User: How does a nanobody grip a surface where a tryptophan, prolines and leucines lie among polar side chains and exposed backbone? The target is regucalcin from Mucilaginibacter gotjawali.

Target sequence: MADFGLGTMSHTDEPEKGSFYVLDTNHSVTKKMSNVSISNGMAWSADHKIFYYIDTPTFTVVAYDFDKKTAEISNKRIIINIPKEDGSPDGMTIDSGGMLWIAHWDGWQITRWNPDTGKKLLSIPLPAARITSCAFGGDNLEDLYITSAKIGLNNDQLASQPLAGSLFVIKNIGYKGLPAFQFGSQ

Starting nanobody: QVQLVESGGGLVQAGGSLRLSCTASGRTSSINAMAWFRQAPGKEREFLATVAWSSDSTYYMDSVKGRFTISRDKGKNTVYLQMDSLKPEDTAVYYCTARAPGGGGKEYWGQGTQVTVSS

Here is the predicted structure of the unmutated complex.
């Protein structure tokens, strides 16, 4: 079974009401964590030994050791502290070099980070404030697809952000993604 | 409180070039990107290009990619738009913007500079 995490998100001022679930090879749902406020981004390392996770209100990326056979996670640690000036971390993906790519809600950007050092490597600006996710695509996973939102923008903001809600594509970005992780195939 | 002053607009013949400048002043520490827009008479404002403030990373609209180049000089708090192979369709008021994080995204706008491309 592909390793697939499902998060729930609180839509109220009640933080830590969300949970993270895993679908296993028997198609059963197992709760793996609780007290998660908003679940917006996740990625696995190329060797599938590390699970990376963003809980947006914490402004951190955390890592867990991941057991591919049991889908168990352990050894939670904070690996990146996101400056509030970058905007709220939302979706996340990983490239073939093991670096994490983070979309920033109300931050006008995507950013690239080294999970071993916690350092920001790159900031790519976009013409919308509410950047929600990113993923590699194209023939060789060399194009970066970036989603955005316009929900919650007032009329003046909508007029000044005519591309809010668009899908942006950066073709031949100079980095390559990873093929989808397949949980349960081996 | 960020103030933006554009310069470099003017009249140019088709096929020509212009370089626009925009200098930021005031409370600039939270700015994470700068951008250029334009607005032709009777049309909506059009986003053209943006550059990150902490790196040289850029994003361009297809309509200007290859003809226009955005760049910045952090030491002068200045963003530039080099416009080459100008066409009459490029006639517009060009606006500089500065972008910062915040609810829905914070933006600061310059007064605009007129670019007129004659045939």

Model: It has to cover the greasy groups without stranding the polar ones. Initially, the binder's CDR2 lies along the target's Ser123 to Pro127, while CDR3 meets the target's Asp106, Trp108, Gln157, Ser160 and Gln161. Numbering is sequential along each chain, not an antibody scheme. All structures and binding changes here are computed predictions, not observations. Each step mutates the parent, the best design so far.

User: The first step pairs R99P with E107M in CDR3. Arg99 and Glu107 both rest against target Trp108, and Glu107 hydrogen-bonds to target Ser160. Is the target held more firmly?

Model: No, far less firmly by prediction, so the parent stays. No reliable pose emerges. Proline may distort the loop, but the two mutations cannot be separated.

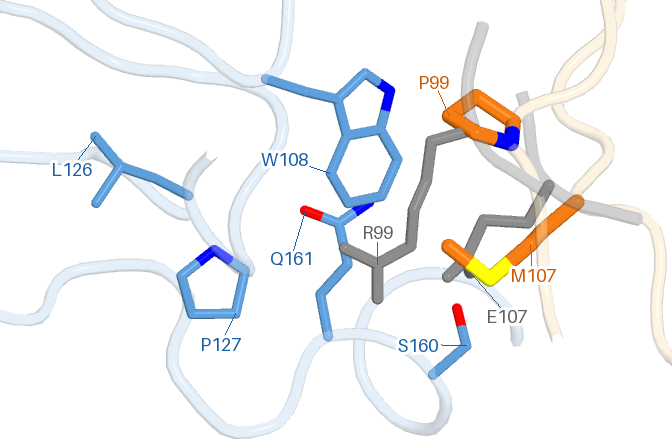
R99P and E107M near target Trp108 and Ser160, with old side chains gray, new ones orange and target residues blue. The close-ups each come from a single predicted structure, whose polar contacts are dashed; the text counts only contacts that most of the models share.

User: Gly104 hydrogen-bonds through its backbone to target Asp106 and Gln161. Is G104N likely to gain or lose affinity?

Model: Likely to lose a great deal, and it is dropped. The model cannot place this variant with confidence. Perhaps the loop, as arranged here, needs glycine's freedom to turn.

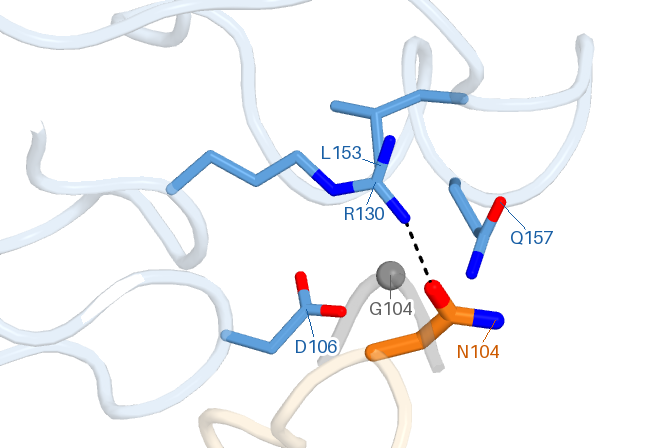
G104N beside target Asp106, Arg130 and Gln157.

User: What do K106Y and E107I do to binding? Lys106 only grazes target Trp108, while Glu107 contacts that ring and target Ser160.

Model: Predicted binding becomes stronger, and this is the new parent. Tyr106 lies against target Trp108 and Pro127 and forms a backbone-to-backbone hydrogen bond with Ser160, which Ile107 only brushes. The pose shifts: binder Gly102 and Gly103 gain hydrogen bonds to target Trp108 and Gln161, while binder Asn32, Ser55 and Met61 lose contacts. An aromatic ring plausibly suits the tryptophan and proline, though the pair shares the credit.

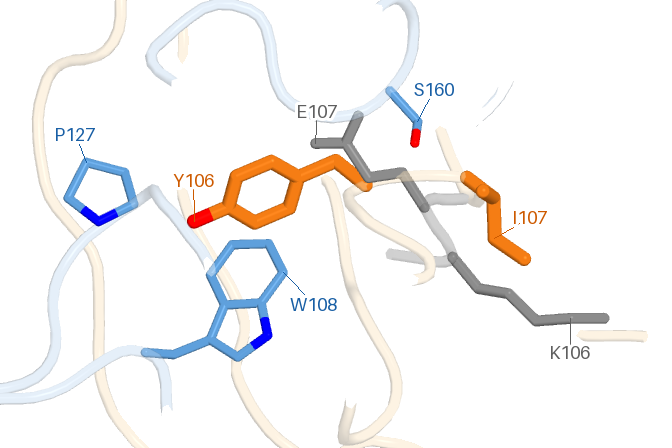
K106Y and E107I with target Trp108, Pro127 and Ser160.

User: In CDR2, Ser57 hydrogen-bonds to the backbone of target Ser123 and sits against Pro125. Does S57N weaken the interaction?

Model: Yes, severely in the prediction, so serine stays. Asn57 makes neither contact and just skims target Leu122. A short hydroxyl side chain probably fits against this strand where a longer amide cannot.

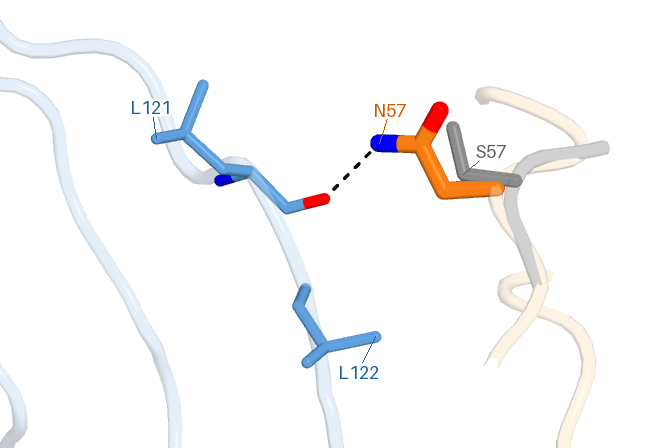
S57N near target Leu121 and Leu122.

User: Binder Tyr106 covers target Trp108 and Pro127 and bonds to the Ser160 backbone. I'm curious whether Y106D gives a firmer hold.

Model: No, the modelled hold is much looser, and tyrosine is kept. Asp106 of the binder finds no lasting contact. The pose moves, bringing some new contacts but breaking the bonds from binder Gly102 to target Trp108 and Gly103 to Gln161. A small carboxylate is presumably a poor cover for nonpolar rings.

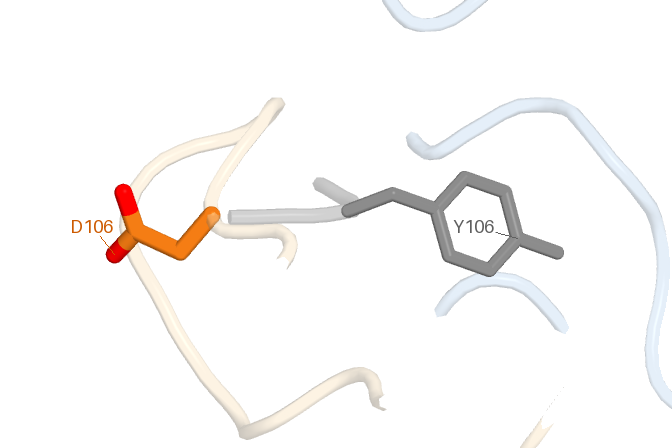
Y106D, with no target residue close enough to draw.

User: Assess S57N, T58A, R99L and Y106K together. Ser57 binds target Ser123 and Pro125, Thr58 grazes Ile124 and Pro125, Arg99 leans on Trp108, and Tyr106 meets Trp108, Pro127 and Ser160.

Model: A large affinity loss is expected, and none is kept. In a shifted pose, Leu99 reaches target Trp108 and Pro127, but Lys106 moves to Gln157, Asn57 hardly meets Leu122, and Ala58 has no stable partner. Binder Tyr59 also leaves target Leu126 and Pro127. S57N is damaging alone, so the others need not all be harmful.

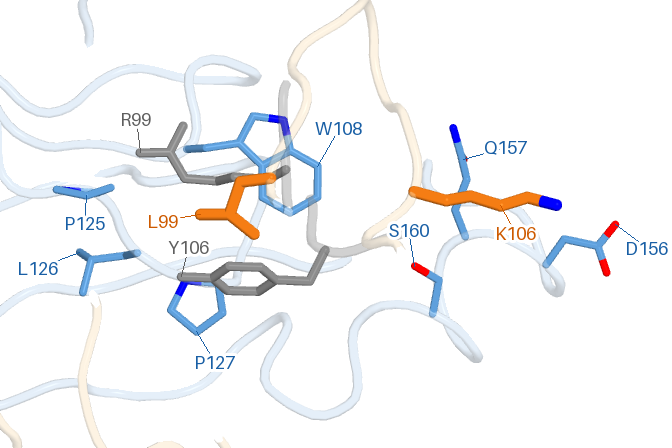
Y106K and R99L near target Trp108, Pro127 and Gln157.

User: What follows from N32H, S57L, R99P and I107M? Asn32 in CDR1 now lacks a steady contact, and Ile107 skims target Ser160. Ser57 still holds the target strand, and Arg99 touches Trp108.

Model: Computed binding becomes weaker, so the parent stands. The binder docks differently, with Pro99 and Met107 on target Trp108, Leu57 on Ile124, and His32 brushing Gly107 and Gln109. Leucine cannot make serine's side-chain hydrogen bond, which may contribute.

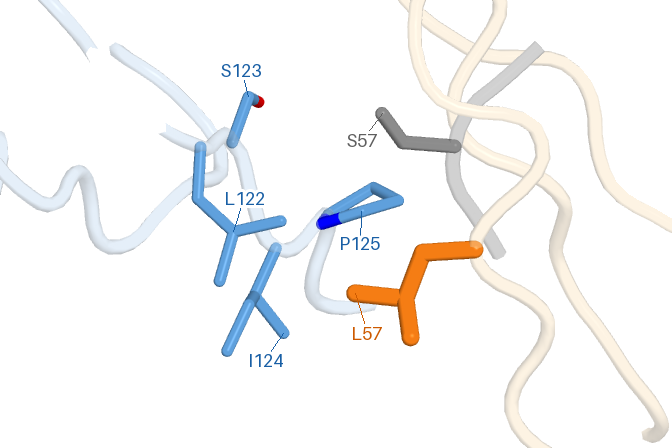
S57L along target Leu122 to Pro125.

User: Do S57T and T58Y weaken the interaction? Ser57 bonds to target Ser123, and Thr58 lightly touches Ile124 and Pro125.

Model: Yes, greatly, according to the model, and both are discarded. There is no trustworthy pose to inspect. Threonine keeps a hydroxyl, but its methyl or the neighbouring tyrosine could crowd the strand.

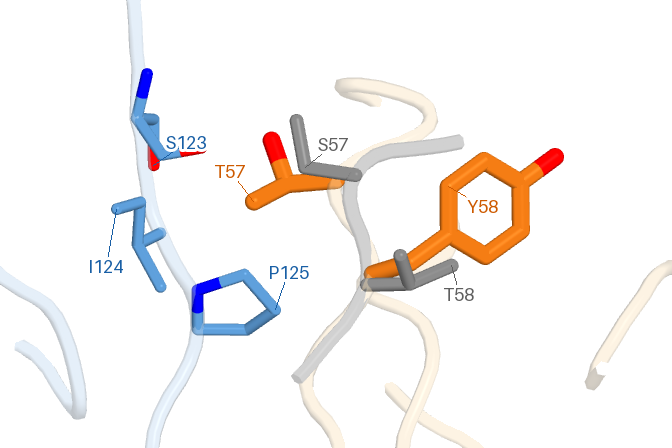
S57T and T58Y beside target Ser123, Ile124 and Pro125.

User: Arg99 and Tyr106 both lie against target Trp108. Would R99A with Y106K bind more firmly?

Model: No, far less firmly in the prediction, and the parent is unchanged. The complex has no dependable arrangement. Removing two partners of the tryptophan at once probably leaves it poorly covered.

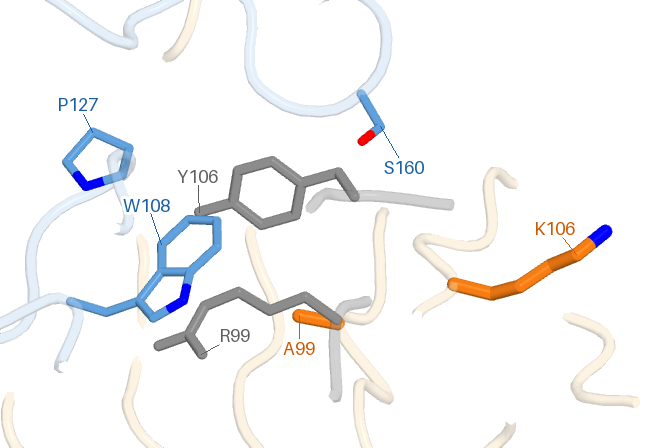
R99A and Y106K with target Trp108, Pro127 and Ser160.

User: Thr50 in CDR2 rests on target Pro125, and Gly105 in CDR3 grazes Trp108, Ser160 and Gln161. Should T50Y with G105R gain or lose affinity?

Model: It is predicted to lose heavily and is set aside. Its placement is uncertain. Both mutations put large side chains close to the target, so either might cause crowding.

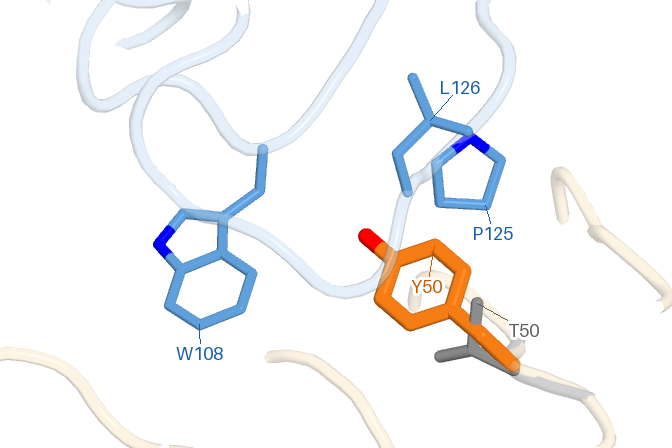
T50Y near target Trp108, Pro125 and Leu126.

User: What is the consequence of S57W and R99L, given Ser57's contacts with target Ser123 and Pro125, and Arg99's with Trp108?

Model: Modelled binding becomes much weaker, and neither carries forward. No convincing pose forms. Tryptophan may be too bulky for serine's place, although the leucine could also matter.

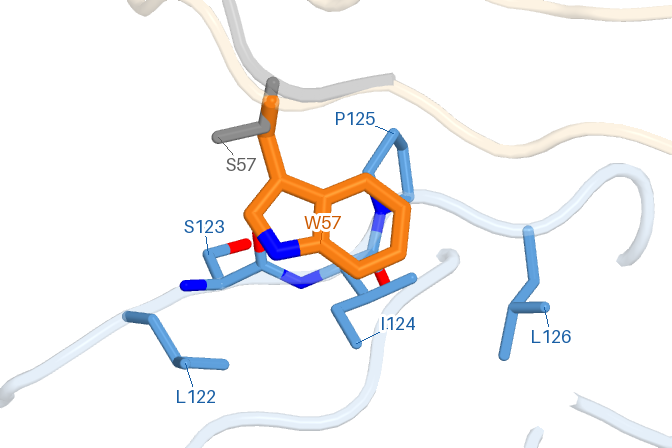
S57W against target Leu122 to Leu126.

User: Now S57W comes with G105T. Ser57 has the same strand contacts, and Gly105 lies lightly against target Trp108, Ser160 and Gln161. Does this weaken the interaction?

Model: Yes, the predicted drop is large, and the parent remains. Again the pose is unresolved. Both tryptophan variants fare badly, consistent with limited room at binder position 57, but threonine could separately disturb CDR3.

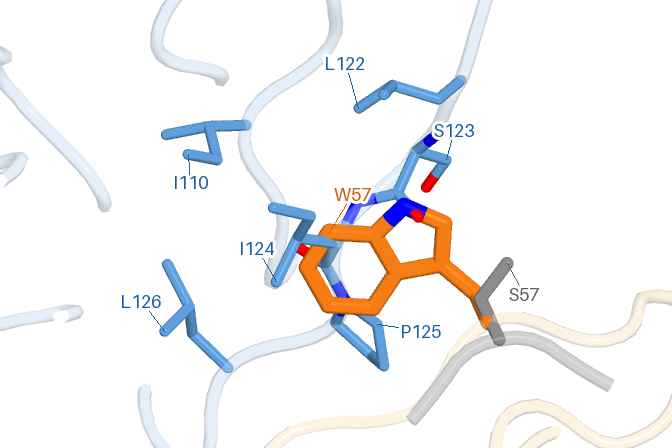
S57W near target Ile110, Ser123 and Pro125.

User: Ala100 in CDR3 has no persistent target contact in this parent. I wonder whether A100G makes the hold firmer.

Model: Yes, it is predicted to be firmer, and it becomes the parent. Gly100 only brushes target Trp108, and binder Ser57 loses its packing on Pro125, so contacts do not explain the gain. Glycine may let the loop settle more comfortably.

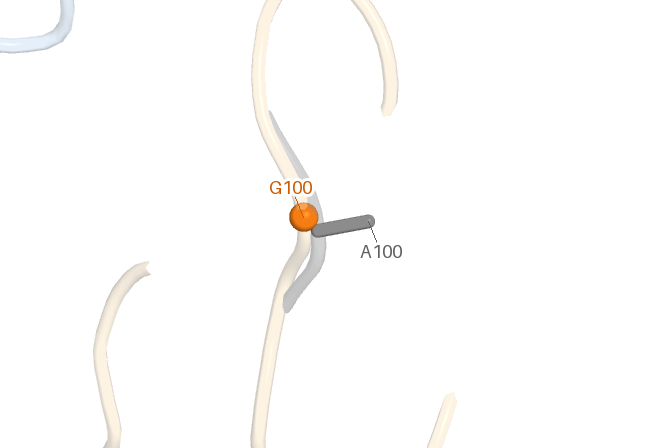
A100G, with no target residue within drawing range.

User: Assess G104N on this parent, where the Gly104 backbone hydrogen-bonds to target Gln161.

Model: Likely neither gain nor loss: predicted affinity holds, and the mutation is not adopted. Asn104 bonds to target Gln157 instead, apparently an even trade. The same mutation was very costly in the starting design, so tolerance here seems to depend on the surrounding loop.

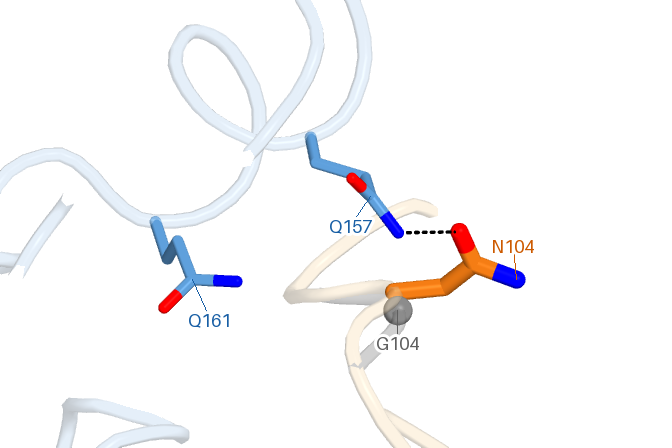
G104N with target Gln157 and Gln161.

User: What do D56G, G103P, G104D and I107Q do to binding? Asp56 in CDR2 has no regular contact. The Gly103 backbone bonds to target Gln157 and Gln161, that of Gly104 bonds to Gln161, and Ile107 skims Ser160.

Model: Computed binding becomes stronger, and all four are kept. Pro103 nestles against target Asp106 and Gln157 while retaining the backbone bond to Gln161. Asp104 hydrogen-bonds to target Gln157 and, through its backbone, to Ser160. Gly56 and Gln107 make no lasting contact, and binder Ser57 regains target Pro125. Proline may steady the turn while aspartate accepts a bond from glutamine, but no mutation is isolated.

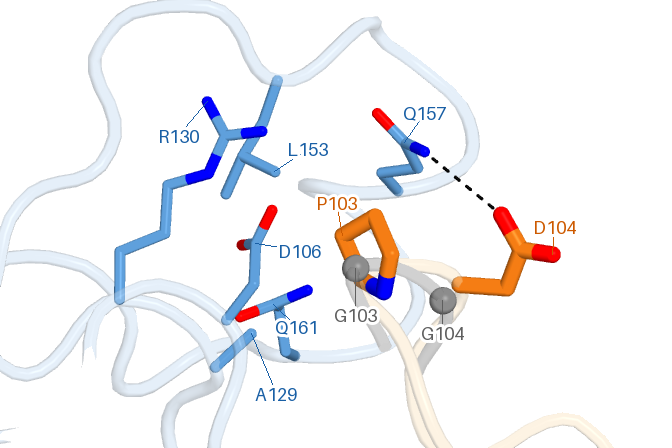
G103P and G104D among target Asp106, Gln157 and Gln161.

User: Which design is best overall, and what does this target want?

Model: The best carries D56G, A100G, G103P, G104D, K106Y and E107Q. It is predicted to bind far better than the start, with a confidently modelled interface.

Final nanobody: QVQLVESGGGLVQAGGSLRLSCTASGRTSSINAMAWFRQAPGKEREFLATVAWSSGSTYYMDSVKGRFTISRDKGKNTVYLQMDSLKPEDTAVYYCTARGPGPDGYQYWGQGTQVTVSS

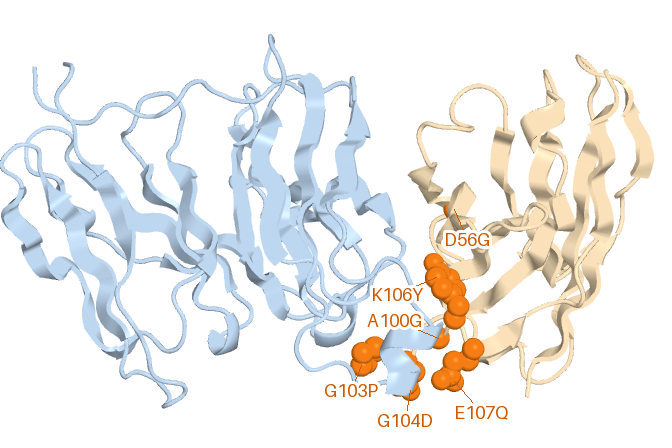
The final complex, with the target pale blue, the binder pale orange and side chains that differ from the start as orange spheres.

Along the target's Ser123 to Pro127, the predictions favor a small hydroxyl at binder position 57 to bond with the backbone, and compact Thr50 and Ala52 against Pro125. Binder aromatics cover the nonpolar surface nearby: Phe47 on target Pro127 and Leu163, and Tyr59 on Ile124, Leu126, Pro127, Phe168 and Ile170. Of these binder residues, only Ser57 was mutated alone.

At target Trp108, they favor the binder's aromatic Tyr106 alongside Arg99, with a backbone bond from Gly102 and glycine at 100. The polar edge at target Gln157, Ser160 and Gln161 suits backbone hydrogen bonds, with Pro103 and Asp104 accommodated in the final loop.

They disfavor asparagine at binder position 57 and aspartate at 106. Other replacements of Ser57, removal of Arg99, and added bulk at 50, 58 or 105 also look risky, though that evidence comes only from combined mutations.